# Substitutions in a minibinder against a cupin barrel protein

The starting design is a helical minibinder of 71 residues, modelled against a Cupin 2 conserved barrel domain protein from Actinomycetes. All structures and binding effects described here are computed, and none has been measured.

Target sequence: MIPAAARTDTRGNDVTEPHQGAGPVVIPAEQLRLPGGRTLRFEGKDHGSGVSFFLVISNPGEGPALHRHPYTETWSVLEGEATIRIGDEDVVAHAGDTTVVPPDTWHAFTNTGDGDLRMMCIHASPVMLQDDHPAP

Starting sequence: MDEELYELKEKFKDLLSDEMFEEIKKASKKNPNVVKRILALYDEKLENVSPDDIDVKELVSEVVRDSQFPY

Backbone model:
Amino acid sequence: MIPAAARTDTRGNDVTEPHQGAGPVVIPAEQLRLPGGRTLRFEGKDHGSGVSFFLVISNPGEGPALHRHPYTETWSVLEGEATIRIGDEDVVAHAGDTTVVPPDTWHAFTNTGDGDLRMMCIHASPVMLQDDHPAP
Amino acid sequence: MDEELYELKEKFKDLLSDEMFEEIKKASKKNPNVVKRILALYDEKLENVSPDDIDVKELVSEVVRDSQFPY
């Protein structure tokens, strides 16, 4: 719990959030970068946001093991090609494409292109939650 | 043994316990780039810090702990 130490102003704004006394918050990409990697991780609960995301930057052949979330995940490919498993179906997405993974649906993706995959993976939750598939 | 995991084990055998190597192996099954991330983070530290001043145990723990987060 974050203590509320300040009063609201005439617009009803809570001034206890970070950066309220100094202007808009910009979170540098380096602050979000995973240790030893290029992918960025943003957890909305830490920043007063209703969503979380990964900005994936991966090499050919890379991708996570099968998993699922109790909320939707929306994938927007910014560069490259991903082959996406949703349930038992595979689909291919390219730069400019968007795909939605329904709640509680096993999914994974693989960079099946020949260069970097850049993909915005948005979790419809400020808290990241995951079940890992019991059979790898 | 995975080539990258073997390289990591040879590199850090005097600094990491067998238990820590098993944790790395387990994490790698969930996230296949864990070993690459450990090695990359070590190389990043070397750009500014002497090898003797790198806490390899903590570096490995950070990556392994991070690999347990959702993606």

The binder's third and fourth helices cradle a target loop at P35 and G36, while binder E44 and D66 form salt bridges with target R33 and R41, respectively. Binder K30 and K36 likewise pair with target D132 and E62. The binder's tail, F69 to Y71, reaches toward the barrel and ends against target F54 and P64. Each design is made from, and compared with, the best so far, called the incumbent.

## 1. K30Y

Binder K30, in the second helix, forms a salt bridge with target D132. With tyrosine there, the modelled interaction gets weaker. No reliable pose emerges, so the lost charge pair is only a possible cause, and the starting design remains the incumbent.

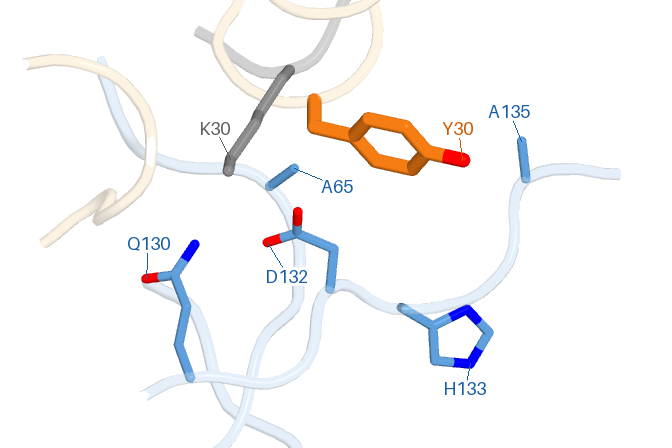
K30Y near target A65, Q130 and D132, with the old side chain in gray, the new one in orange and target residues in blue. Dashes in these pictures mark polar contacts in a single prediction; some don't hold up in repeat predictions, and the text doesn't count them.

## 2. Y71H

The binder's terminal Y71 rests against target F54 and P64, and its backbone hydrogen-bonds to target H67 and H69. Histidine is computed to be unfavorable and is not kept. The binder cannot be placed with confidence, but a more polar ring may suit these nonpolar neighbors poorly.

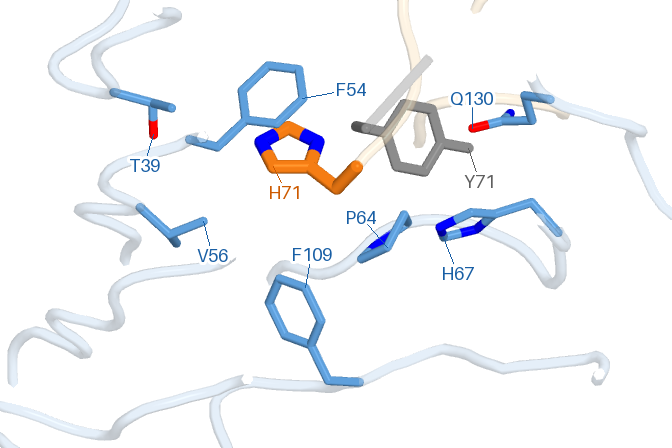
Y71H among target F54, V56, P64, H67 and F109.

## 3. R37H

Binder R37, in the third helix, hydrogen-bonds to the backbone of target P35 and lies against G36. The predicted interaction weakens with histidine, so arginine stays. The new pose is uncertain, though histidine may be too short to reach the same backbone.

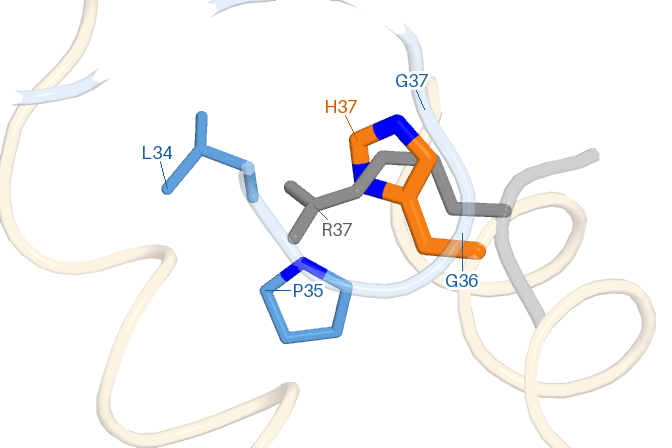
R37H beside target L34, P35, G36 and G37.

## 4. P70S

In the binder's tail, P70 touches target M128 and Q130. Serine makes the modelled interaction stronger, and this design becomes the incumbent.

S70 lies against target H67 and hydrogen-bonds to Q130 through both backbone and side chain, plausibly because serine supplies donors that proline lacks. The pose also shifts: binder P32 gains target E62 and G63, and binder R37 gains target G37, while Y71 loses its contacts with target P64, H67 and H69.

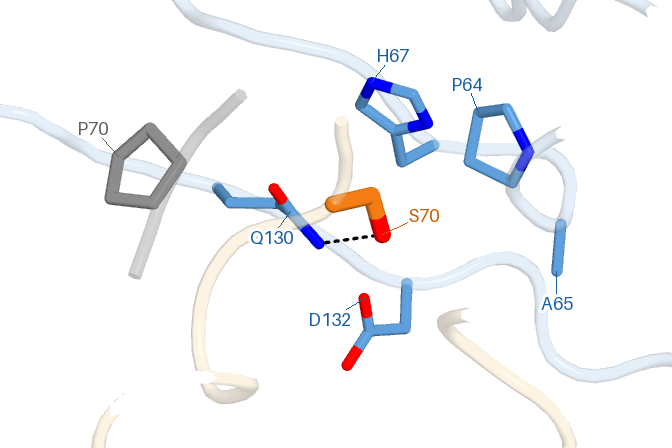
P70S near target H67 and Q130, with the old binder laid onto the new pose.

## 5. K30Y

With S70 in place, binder K30 pairs with target D132 and shares a backbone hydrogen bond with target A65. Tyrosine is computed to be strongly unfavorable and is rejected. Again there is no dependable pose, which may mean that this incumbent also relies on the salt bridge.

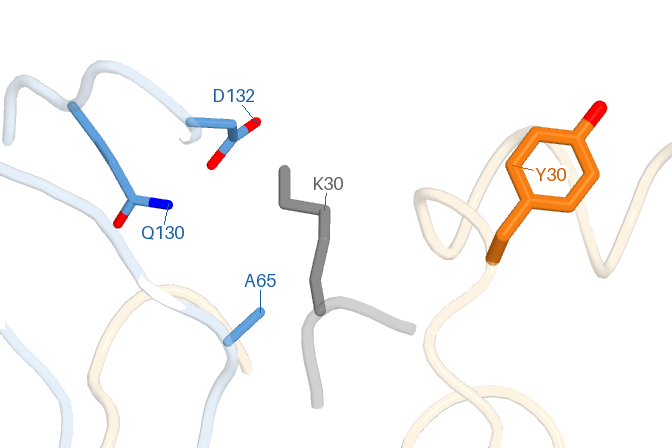
K30Y near target A65, Q130 and D132, with the variant laid onto the earlier design's pose.

## 6. D66S/Y71P

Binder D66, in the fourth helix, touches target L34 and P35 and holds R41 by a salt bridge and a backbone hydrogen bond. Binder Y71 now lies against target L34, T39, F54 and V56. The modelled interaction gets much stronger, and both substitutions are carried forward.

S66 keeps the P35 contact and the backbone bond. P71 nestles among target F54, V56, P64, F109 and C121, its backbone hydrogen-bonded to H67. Elsewhere, binder P32 leaves target E62, and binder F69 leaves target F54. A compact, rigid ring probably fits this hydrophobic pocket well, but the gain cannot be assigned to either substitution alone.

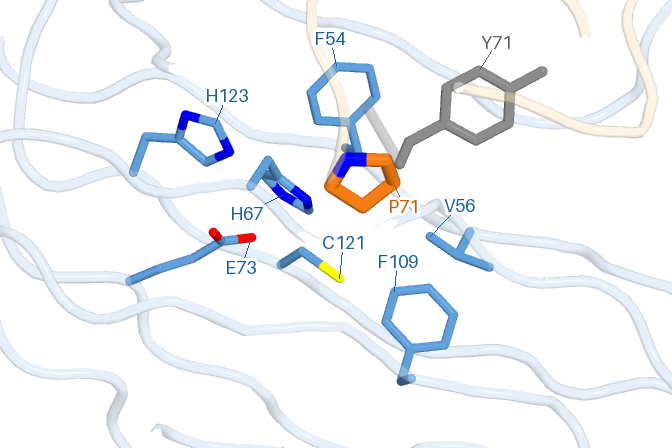
Y71P among target F54, V56, H67, F109 and C121.

## 7. F69Y

Binder F69 lies along target M128, L129 and Q130. Tyrosine leaves the modelled interaction essentially unchanged, and the incumbent stands. The ring keeps its neighbors and adds a hydrogen bond to the M128 backbone, which may merely repay the cost of taking the hydroxyl out of water.

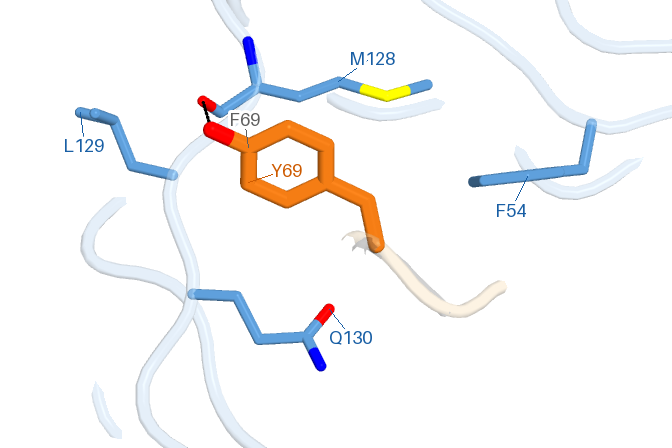
F69Y beside target F54, M128, L129 and Q130.

## 8. S66Q/P71Y

Binder S66 contacts target P35 and R41, while P71 occupies the hydrophobic pocket. Together the substitutions are computed to be highly unfavorable, and neither is kept. Both enlarge a side chain, so crowding is plausible, but no trustworthy pose is available and their effects cannot be separated.

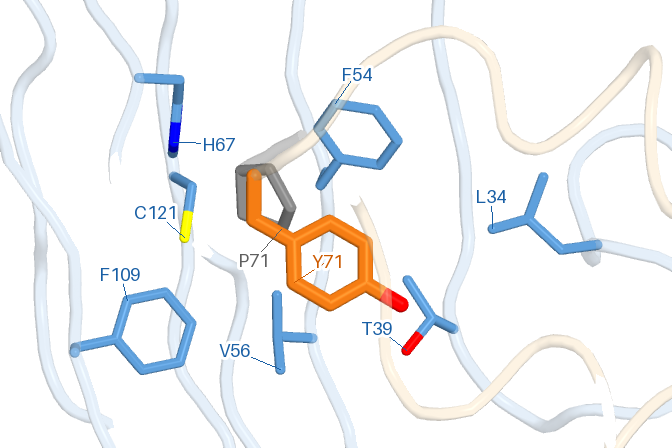
P71Y among target L34, T39, F54, V56 and F109.

## 9. Q68K

Binder Q68, in the terminal loop, only grazes target Q130. Lysine is computed to be about neutral and is not adopted. It makes the same marginal contact, suggesting that this side chain contributes little to the interface.

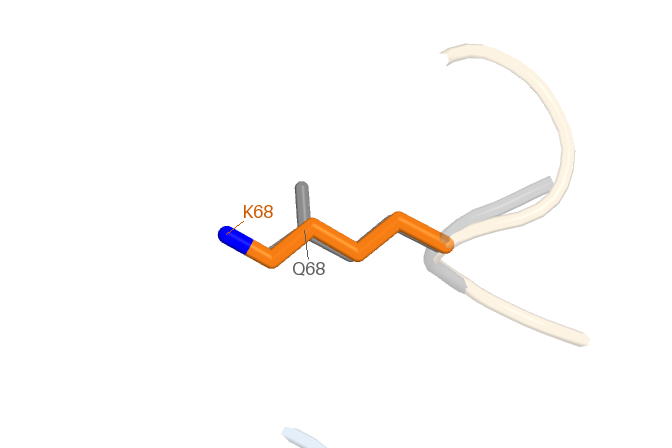
Q68K, with no target residue close enough to be drawn.

## 10. R65E

In the fourth helix, binder R65 has only a glancing contact with target R41. Reversing its charge makes no appreciable difference to the predicted interaction, so the incumbent is retained. Glutamate remains just as peripheral, apparently too poorly placed to pair with R41.

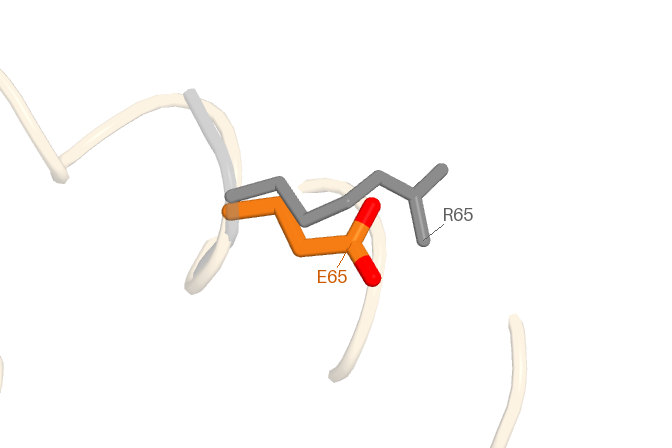
R65E, with no target residue within drawing distance.

## 11. K30Y

Binder K30 still contacts target A65 and D132, now in an incumbent carrying S66 and P71. This time the modelled interaction holds roughly steady with tyrosine, and lysine stays. Y30 preserves the backbone bond to A65 and leans on target D132 and P136. A better-seated tail may make the salt bridge dispensable, which would explain why the same substitution fares differently in different backgrounds.

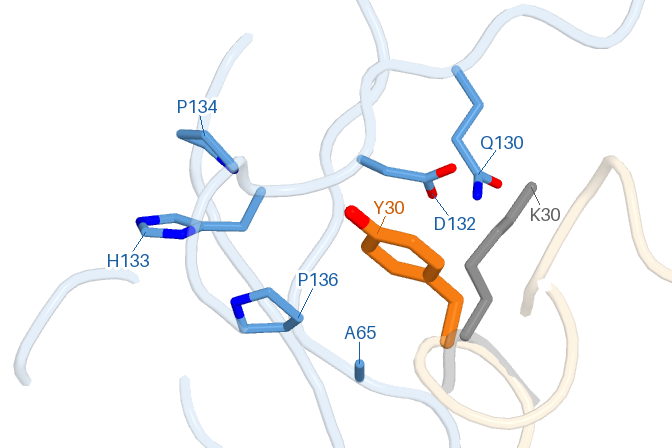
K30Y near target A65, D132 and P136.

## 12. S66E

Binder S66 touches target P35 and hydrogen-bonds through its backbone to target R41. With glutamate, the modelled interaction becomes much weaker, and the design is discarded. E66 keeps both contacts and even adds a salt bridge to R41, so the contacts do not explain the loss. The longer side chain may be costly to accommodate.

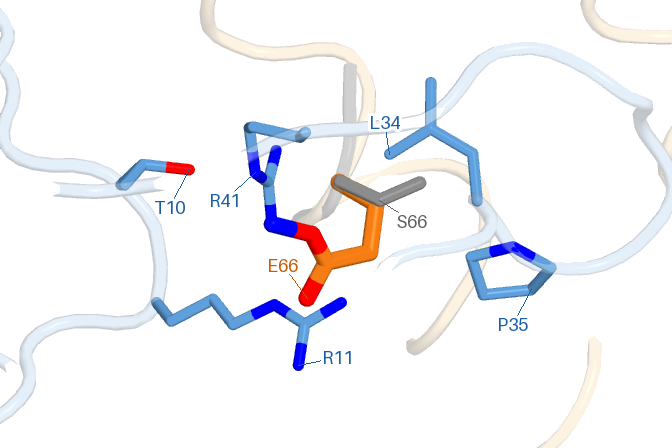
S66E near target R11, L34, P35 and R41.

## 13. S66V

Valine replaces the same serine beside target P35 and R41. It is computed to be strongly unfavorable, leaving S66 in place. V66 retains the contacts and adds target L34, so again no lost contact accounts for the result. Taken with glutamate, this suggests a preference for a small, polar side chain.

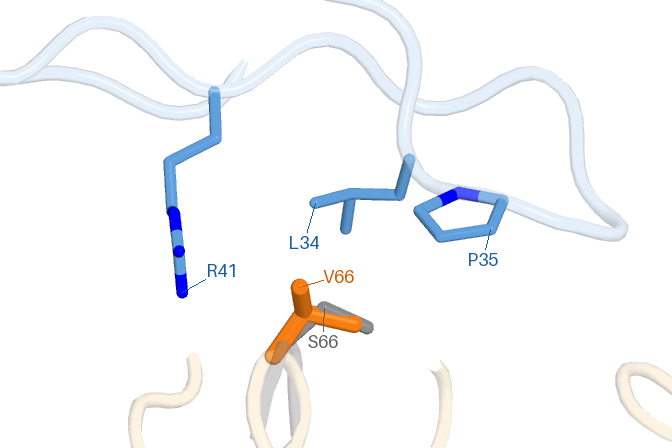
S66V beside target L34, P35 and R41.

## 14. Y6K/P71Y

Binder Y6, in the first helix, has no persistent target contact, whereas P71 sits in the pocket. The pair greatly weakens the predicted interaction and is rejected.

K6 also makes no lasting contact. Y71 keeps target F54, V56 and F109 and gains L34 and T39, but loses P64, C121 and the backbone bond to H67. Binder F69 regains target F54. A poorly seated tyrosine is the likelier cause, although an effect of Y6K on the binder's fold cannot be excluded.

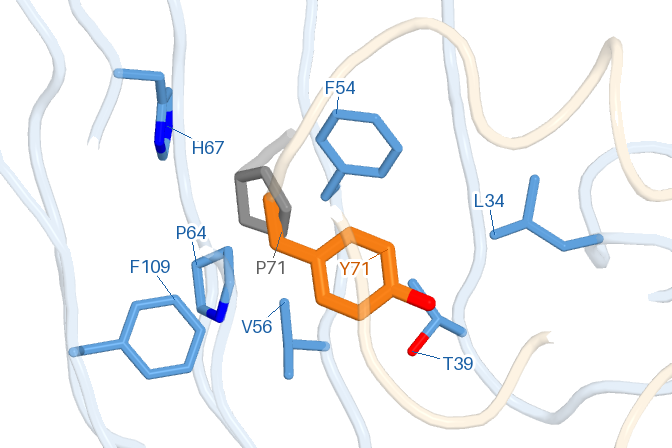
P71Y among target L34, T39, F54, V56, H67 and F109.

## 15. P32N

Binder P32, in the loop between the second and third helices, rests on target G63. Asparagine is computed to be favorable and enters the incumbent. N32 hydrogen-bonds to the backbone of target G61 and G63 and touches E62, while binder N31 gains target P64. The glycines leave the target backbone accessible, which probably suits an amide able to both donate and accept hydrogen bonds.

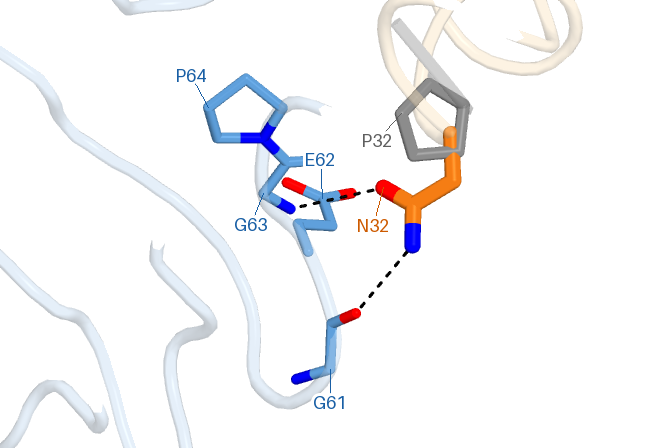
P32N beside target G61, E62, G63 and P64.

## 16. P71K

Binder P71 contacts target F54, V56, P64, F109 and C121 and bonds to H67. The modelled interaction gets weaker with lysine, so proline remains. K71 forms a salt bridge with target E73, and binder F69 picks up target F54, but the P64 contact and H67 bond disappear. The new charge pair probably cannot offset those losses and the burial of a flexible, charged chain.

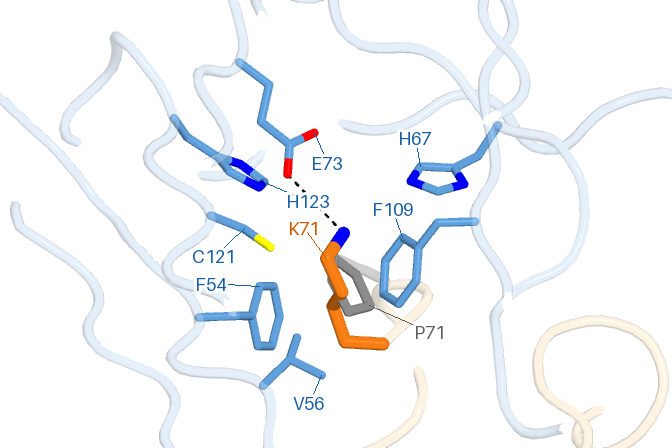
P71K among target F54, V56, E73, F109 and C121, with the old binder laid onto the new pose.

## 17. N32T

Binder N32 bonds to the backbone of target G61 and G63 and touches E62. Threonine is computed to be unfavorable and is not kept. T32 bonds only to G63, and binder N31 loses target P64. Binder K36, R37 and L41 gain contacts with target E62, G37 and G36, respectively, but these apparently do not compensate for threonine's shorter reach.

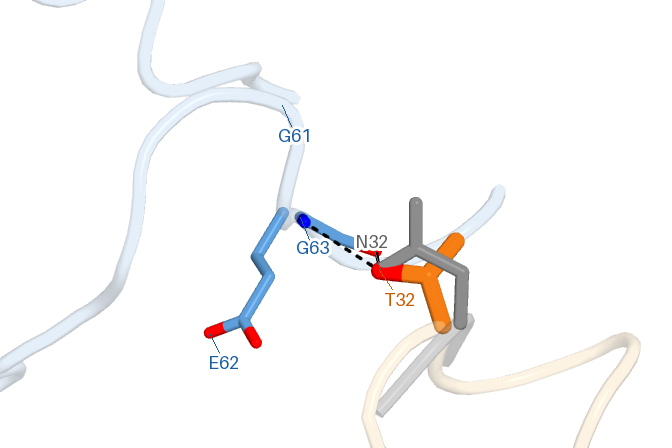
N32T beside target G61, E62 and G63.

## The final design and what the target favors

The best design is design 15, which carries P32N/D66S/P70S/Y71P. Its modelled interaction is much stronger than that of the starting design, and its interface is predicted with confidence.

Final sequence: MDEELYELKEKFKDLLSDEMFEEIKKASKKNNNVVKRILALYDEKLENVSPDDIDVKELVSEVVRSSQFSP

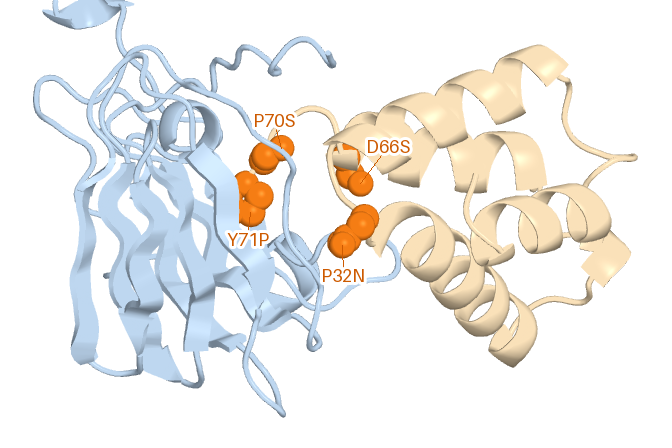
The final complex, with the target in pale blue, the binder in pale orange and side chains that differ from the start as orange spheres.

The predictions favor a compact, nonpolar proline at binder position 71, in the pocket lined by target F54, V56, P64, F109 and C121. They also favor serine at 70 to hydrogen-bond with target Q130, a small serine at 66 beside target P35 and R41, and asparagine at 32 to engage the backbone of target G61 and G63. Binder R37 is best retained against the target's P35 loop, and K30 is the safer choice opposite target D132, although tyrosine is tolerated once S66 and P71 are present. Either phenylalanine or tyrosine serves at binder position 69, and the charge changes tried at 65 and 68 have little computed effect.

The predictions disfavor glutamate or valine at binder position 66, histidine at 37, threonine at 32, and lysine, histidine or probably tyrosine at 71. At positions 66 and 71, side-chain fit appears to matter more than an added salt bridge.